Researcher: How does a nanobody grip a surface that mixes greasy helical side chains with charged groups and exposed loop backbone? The target is a DUF6894 domain-containing protein from Methylobacterium.

Target sequence: MTRYFFNVYDGVSPIDTDGTELSDGQQARREAIRMAGLILMNEGDRLQAGRGWRLEVTDDTGLVLFQLDVQFTEMPGIVTLASDRARAASPRR

Starting nanobody: EVQLVESGGGLVQPGGSLRLSCTASGMRTGYKRYGWYRQAPGNQRELAATISQFGSTEYADSVKGRFTISRDKNTVYLQMNSLKPEDTAVYYCHLWLYPPGAGVNDYWGQGTQVTVSS

Predicted complex (target, then binder):
């Protein structure tokens, strides 16, 4: 069991001061991916507005073991093909 | 243990304003979303406003343009302007919390009454 710290860098979030006991680094990676996916599901509007974020995972000494960087990049020339004009958004459910 | 303490409710005339506060304590670090829900007598609890840890906000259509949710660290605010009798309800602070390695948890305050009446 090792304590890992999951730090979200978005300009406003606090540092993880509690940490989480996990069996090994592979479990820490799986949890980081799960957490990033949950944030993606809940922060879609911010992300599409061009404000990305980063999830850093450290050990108890503060050493960064890995990070996930999340960005949304619009490619206007590809997205706005002549045949696709004005089909705005369908309601998502 | 997680505690949410609301304040700022009261009696106000139509067209008036109130500011609700909710301070959260005792929670682990994690991804958070704060909210204000309301429940009028005889109705189900409904969302009024939410704010995410990243600052993303959502509002019910019935309050959009009149209510503003904001957050400073672990305190969330609801500024309610141009109040109407239909806004009369008990307002509940809500915290949706995801600590790393754990499941999602929901926490509720005890509620604060807002009454809009002549």
């Amino acid at each position: 069991m090792t304590r890992y710290f999951f730090n979200v860098y978005d300009g406003v979030s606090p540092i993880d001061t509690d940490g989480t006991e996990l069996s090994d680094g592979q479990q820490a990676r799986r949890e980081a991916i799960r957490m990033a996916g949950l944030i993606l599901m809940n922060e879609g509007d911010r992300l599409q507005a061009g404000r990305g974020w980063r999830l850093e995972v450290t050990d108890d000494t503060g050493l960064v073991l890995f990070q996930l960087d999340v960005q949304f990049t619009e490619m206007p020339g590809i997205v706005t093909l002549a045949s696709d004009r004005a089909r705005a958004a369908s309601p998502r459910r | 243990e997680v505690q949410l303490v609301e304040s700022g409710g009261g009696l106000v005339q139509p067209g008036g304003s109130l500011r609700l506060s909710c301070t959260a304590s005792g929670m682990r670090t994690g991804y958070k979303r704060y909210g204000w829900y309301r429940q009028a007598p005889g109705n189900q609890r409904e969302l009024a406003a939410t704010i995410s840890q990243f600052g993303s906000t959502e509002y019910a259509d019935s309050v959009k343009g009149r209510f503003t949710i904001s957050r400073d660290k672990n305190t969330v605010y609801l500024q309610m302007n141009s109040l109407k009798p239909e806004d009369t309800a008990v307002y509940y602070c809500h915290l949706w919390l995801y600590p790393p390695g754990a499941g999602v948890n929901d926490y509720w305050g005890q509620g604060t009454q807002v009454t809009v009446s002549s």

Modeller: It has to cover the nonpolar parts while giving buried polar groups a partner. All structures and binding outcomes here are computed, and none is measured. Numbering runs sequentially along each chain, without an antibody scheme.

Researcher: What does G to L at position 101, in the binder's CDR3, do?

Modeller: That mutant is far inferior to the start by the score, and has no reliable pose. The glycine's backbone hydrogen-bonds to target E31. Leucine probably crowds that approach or restricts the loop's shape.

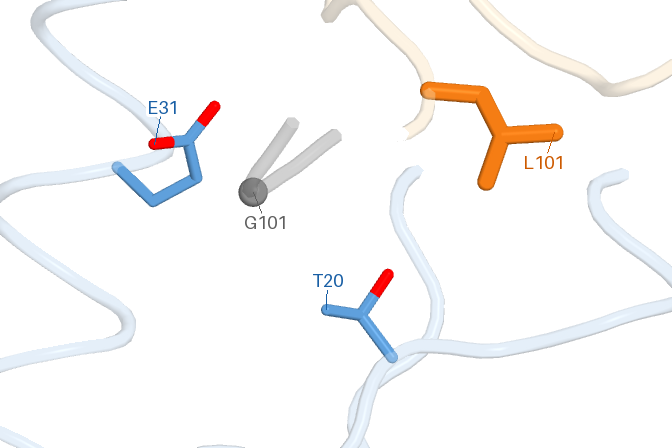
G to L at position 101, overlaid on the earlier pose near target T20 and E31, with the old side chain gray, the new one orange and target residues blue. Each close-up shows one of several predicted models, with close polar atoms joined by dashes; the text counts only contacts that most of the models share.

Researcher: And Y to H at position 98, in the same loop?

Modeller: It is inferior by the score, with an uncertain placement. Binder Y98 lies against target R34, M35 and L38 and hydrogen-bonds to E31. A smaller, more polar ring may cover that helix less well.

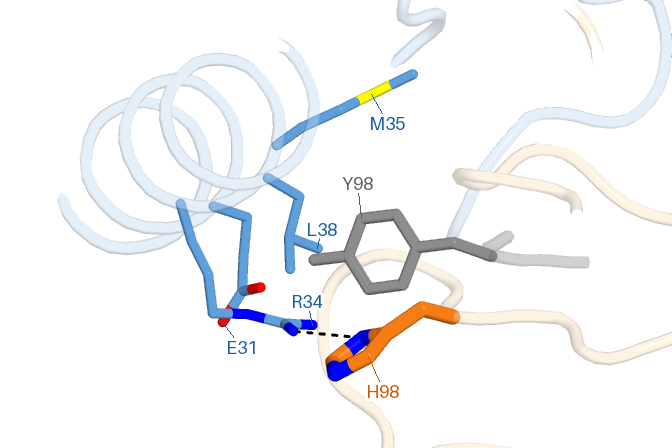
Y to H at position 98, with target E31, R34, M35 and L38.

Researcher: What about Y to M at position 31, in CDR1?

Modeller: By the score it is far inferior. The tyrosine rests on target L38, I39, N42 and E43 and hydrogen-bonds to E43. Methionine offers neither ring nor hydroxyl, which may be why no dependable pose emerges.

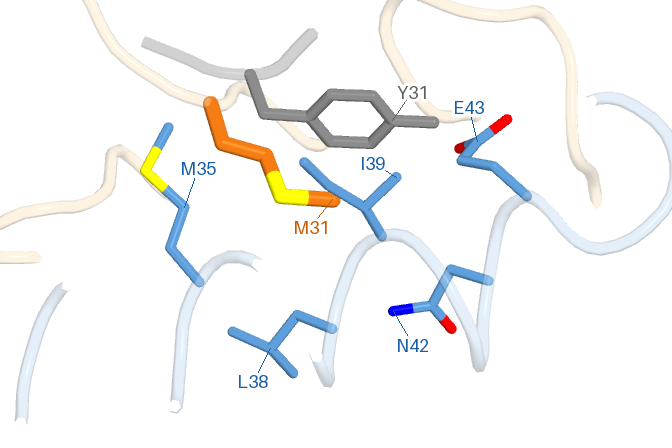
Y to M at position 31, with target L38, I39, N42 and E43.

Researcher: How does S to H at position 52, in CDR2, fare?

Modeller: The score rates it inferior, and its pose is doubtful. Serine hydrogen-bonds to target E43. Histidine could in principle do likewise, so its bulk is the likelier problem.

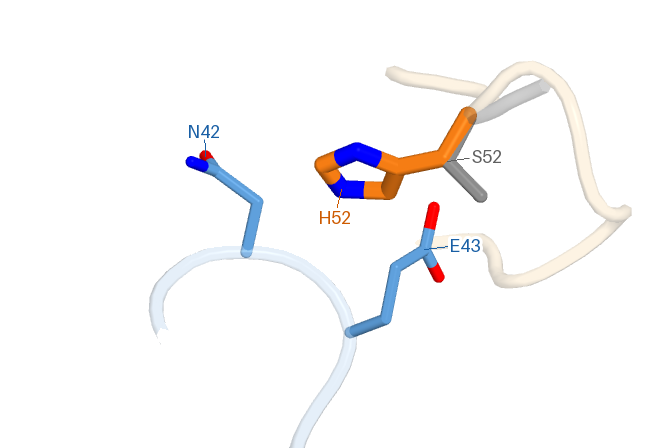
S to H at position 52, overlaid on the earlier pose near target N42 and E43.

Researcher: What of Y to N at position 31?

Modeller: This is far inferior by the score, with no trustworthy pose. Asparagine can donate a hydrogen bond, but seems too short to reach target E43 while covering L38 and I39. The start remains the working design.

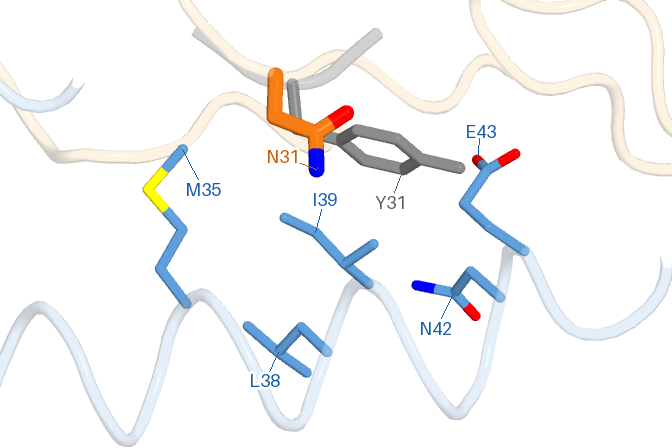
Y to N at position 31, with target L38, I39, N42 and E43.

Researcher: Suppose we combine F to M at position 54 and E to K at position 58, both in CDR2, with Y to F at position 98?

Modeller: The combination is superior by the score and becomes the working design. Binder M54 keeps phenylalanine's contacts with target D10, I39, E43, R46 and W53, loses V8, and adds backbone hydrogen bonds to E43 and R46. Its flexibility may let the loop settle closer. Position 58 has no lasting contact before or after, and F98 retains only target L38. Elsewhere, binder R33 gains a hydrogen bond to target N42, and binder Q53 stops resting on target S13. No single mutation can take the credit.

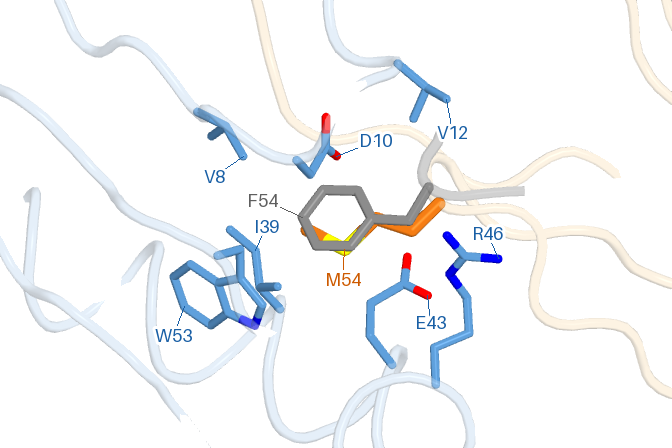
F to M at position 54, with target V8, D10, I39, E43, R46 and W53.

Researcher: What happens with S to A at position 52?

Modeller: By the score it is superior, so it carries forward. Alanine gives up the hydrogen bond to target E43 and only grazes N42 and E43. However, binder S56 gains hydrogen bonds to target E43 and D45, and binder P99 meets target F6. A smaller side chain may let its neighbours sit better.

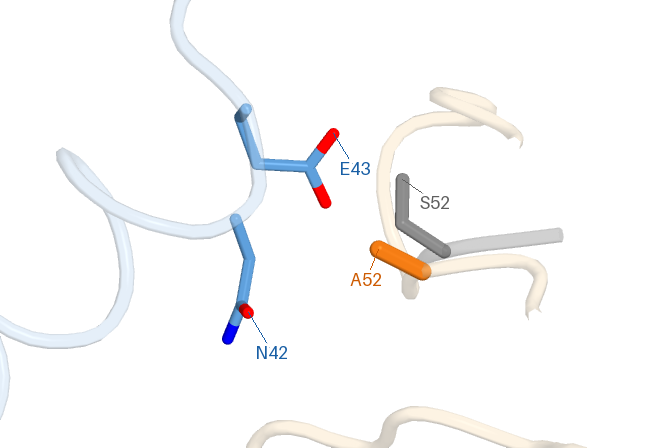
S to A at position 52, with target N42 and E43.

Researcher: And Q to L at position 53, next door?

Modeller: The mutant is far inferior by the score and cannot be placed reliably. Binder Q53 bonds to target E43 through its backbone, which leucine also has, so that contact doesn't explain the result. The polar side chain may matter, since it reaches target S13 in the starting design.

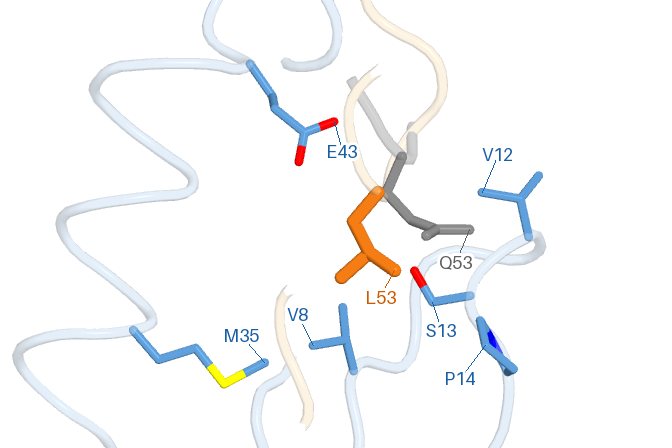
Q to L at position 53, with target V12, S13, P14 and E43.

Researcher: How about Y to T at position 31?

Modeller: It ranks far inferior by the score, without a convincing pose. In the working design, tyrosine touches target I39 and hydrogen-bonds to E43. Threonine has a hydroxyl too, but presumably holds it too near the backbone.

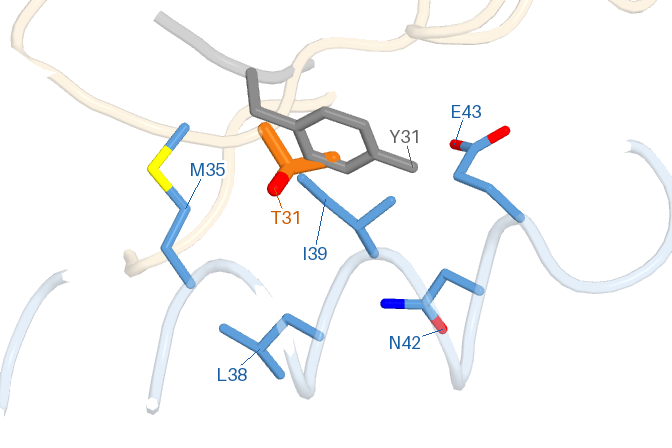
Y to T at position 31, with target L38, I39, N42 and E43.

Researcher: What does T to K at position 29, in CDR1, give?

Modeller: A far inferior mutant by the score, with its pose unresolved. Threonine hydrogen-bonds to target D16, D18 and the backbone of T17. Lysine's charge looks suitable for aspartates, but its long chain probably cannot reproduce that close network.

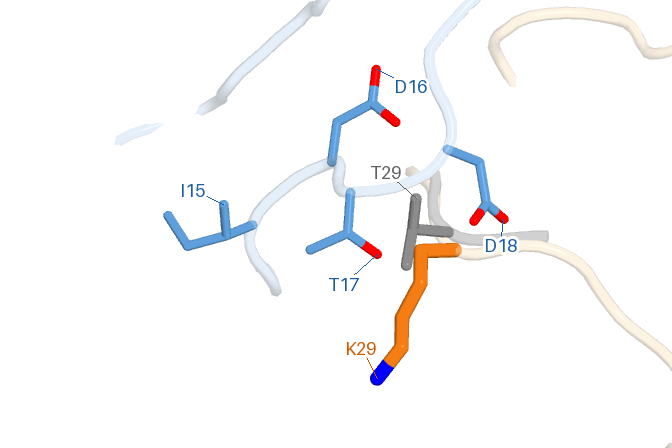
T to K at position 29, with target D16, T17 and D18.

Researcher: And R to K at position 28, also in CDR1?

Modeller: The score marks it inferior. Lysine keeps the contacts with target D18, G19 and T20 but loses the salt bridge to D16, and binder S56 loses its backbone bond to target E43. Arginine's broader charged group may span more partners.

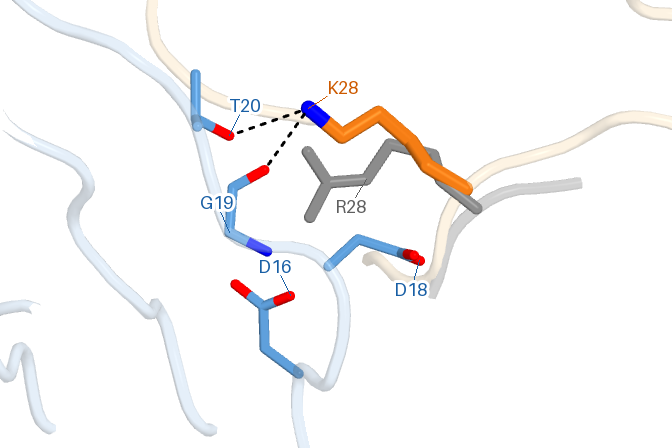
R to K at position 28, with target D16, D18, G19 and T20.

Researcher: What about Y to R at position 31?

Modeller: That is far inferior by the score, and no firm pose appears. Arginine could pair with target E43, but may be a poor cover for I39. All four replacements suggest this spot needs tyrosine's ring and hydroxyl together.

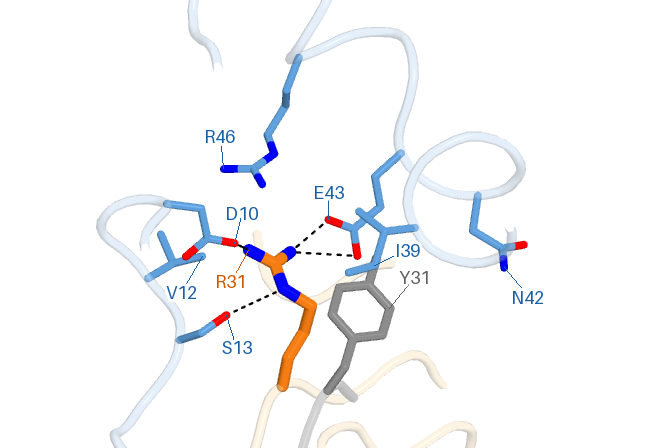
Y to R at position 31, with target I39, N42 and E43.

Researcher: How does W to M at position 96, in CDR3, compare?

Modeller: It is superior by the score and joins the working design. Tryptophan lies on target L38, whereas methionine just brushes N42. Binder Y31 now reaches L38, while binder T29 and Q53 gain contacts with target D16 and S13 respectively. Binder R28 loses its links to target D16, D18 and G19. Removing bulk may let the surrounding loops reseat.

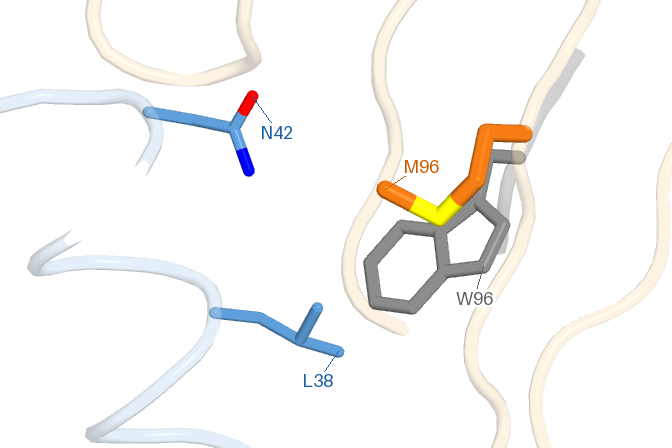
W to M at position 96, with target L38 and N42.

Researcher: Then M to L at position 96?

Modeller: By the score, leucine is far inferior. It presses on target L38, which methionine leaves free, and binder Y31 loses that contact. Its branch may displace the tyrosine, though this hardly explains so large a drop.

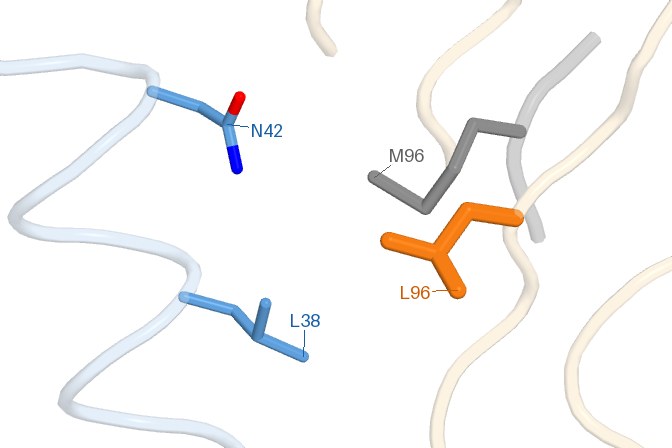
M to L at position 96, with target L38 and N42.

Researcher: What comes of A to I at position 52?

Modeller: The score puts it far inferior, with no credible pose. Alanine only skims target N42 and E43, yet isoleucine and histidine both fare poorly here, which suggests little spare room.

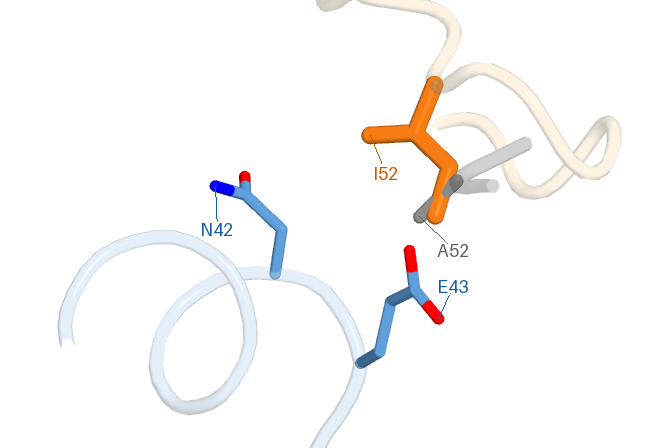
A to I at position 52, with target N42 and E43.

Researcher: And M to R at position 54?

Modeller: It is far inferior by the score. Arginine keeps most of methionine's packing and adds a salt bridge to target D10. But binder T29 loses its hydrogen bonds to target D18 while finding other partners, and binder S56 loses one to target E43. Burying a charge beside target I39 and W53 may cost more than the bridge repays.

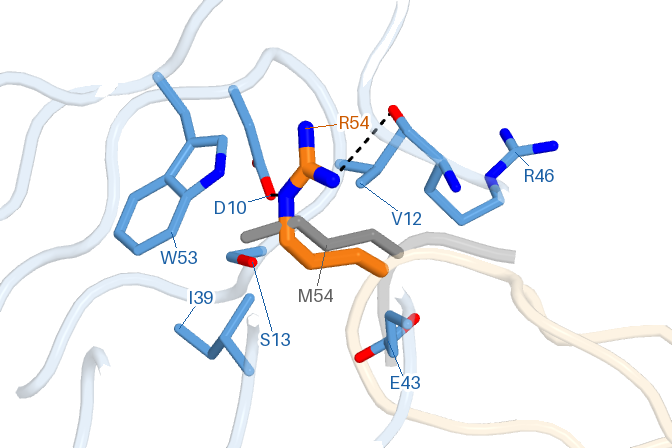
M to R at position 54, with target D10, I39, E43, R46 and W53.

Researcher: What about P to R at position 99, in CDR3?

Modeller: This mutant is superior by the score, and is kept. Proline has no persistent contact at this stage, while arginine hydrogen-bonds to the backbone of target G19. Binder T29 gains a bond to target D16, and binder P100 shifts from target M35 to E31. A long donor plausibly suits this acidic loop.

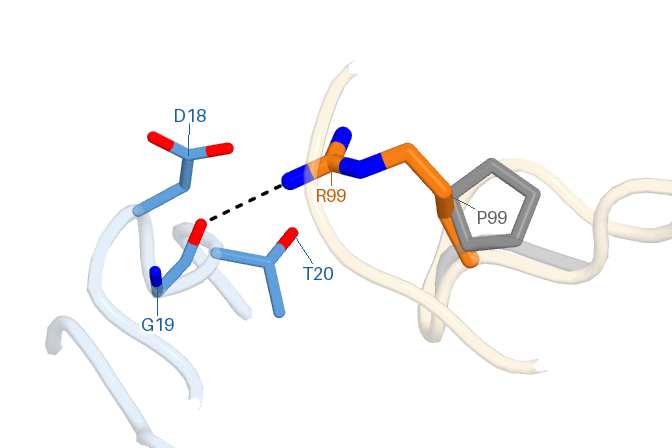
P to R at position 99, with target D18, G19 and T20.

Researcher: Which design is best overall?

Modeller: That one, far superior to the start by the score and with a confidently predicted interface. It carries the new residues A52, M54, K58, M96, F98 and R99.

Final sequence: EVQLVESGGGLVQPGGSLRLSCTASGMRTGYKRYGWYRQAPGNQRELAATIAQMGSTKYADSVKGRFTISRDKNTVYLQMNSLKPEDTAVYYCHLMLFRPGAGVNDYWGQGTQVTVSS

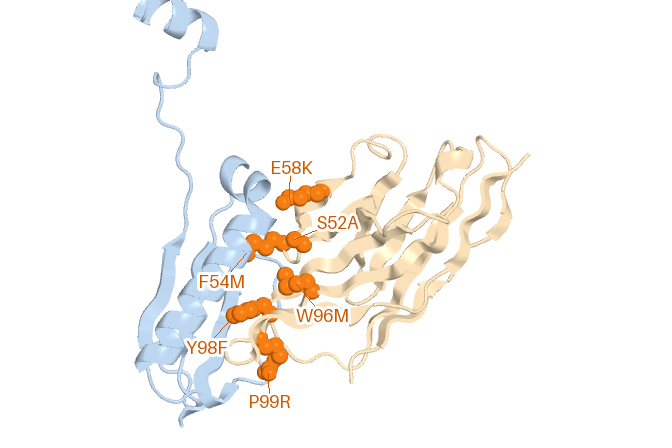
The final complex, with the target pale blue, the binder pale orange and side chains that differ from the start as orange spheres.

Researcher: So what does this target want from a binder?

Modeller: The predictions favor tyrosine at binder position 31, covering target L38 and I39 and bonding to E43, with an uncharged, nonpolar side chain at 54 against target I39 and W53. They favor a benzene-type ring at 98 along target R34, M35 and L38, and glycine at 101 beside target E31. Around the target's loop from D16 to G19, they prefer compact threonine at 29 and arginine at 99, with arginine ahead of lysine at 28. Keep binder position 52 tiny, 53 polar and 96 slim and unbranched. Avoid bulk at 52 or 101, and positive charge at 29, 31 or 54, however inviting the nearby acids look.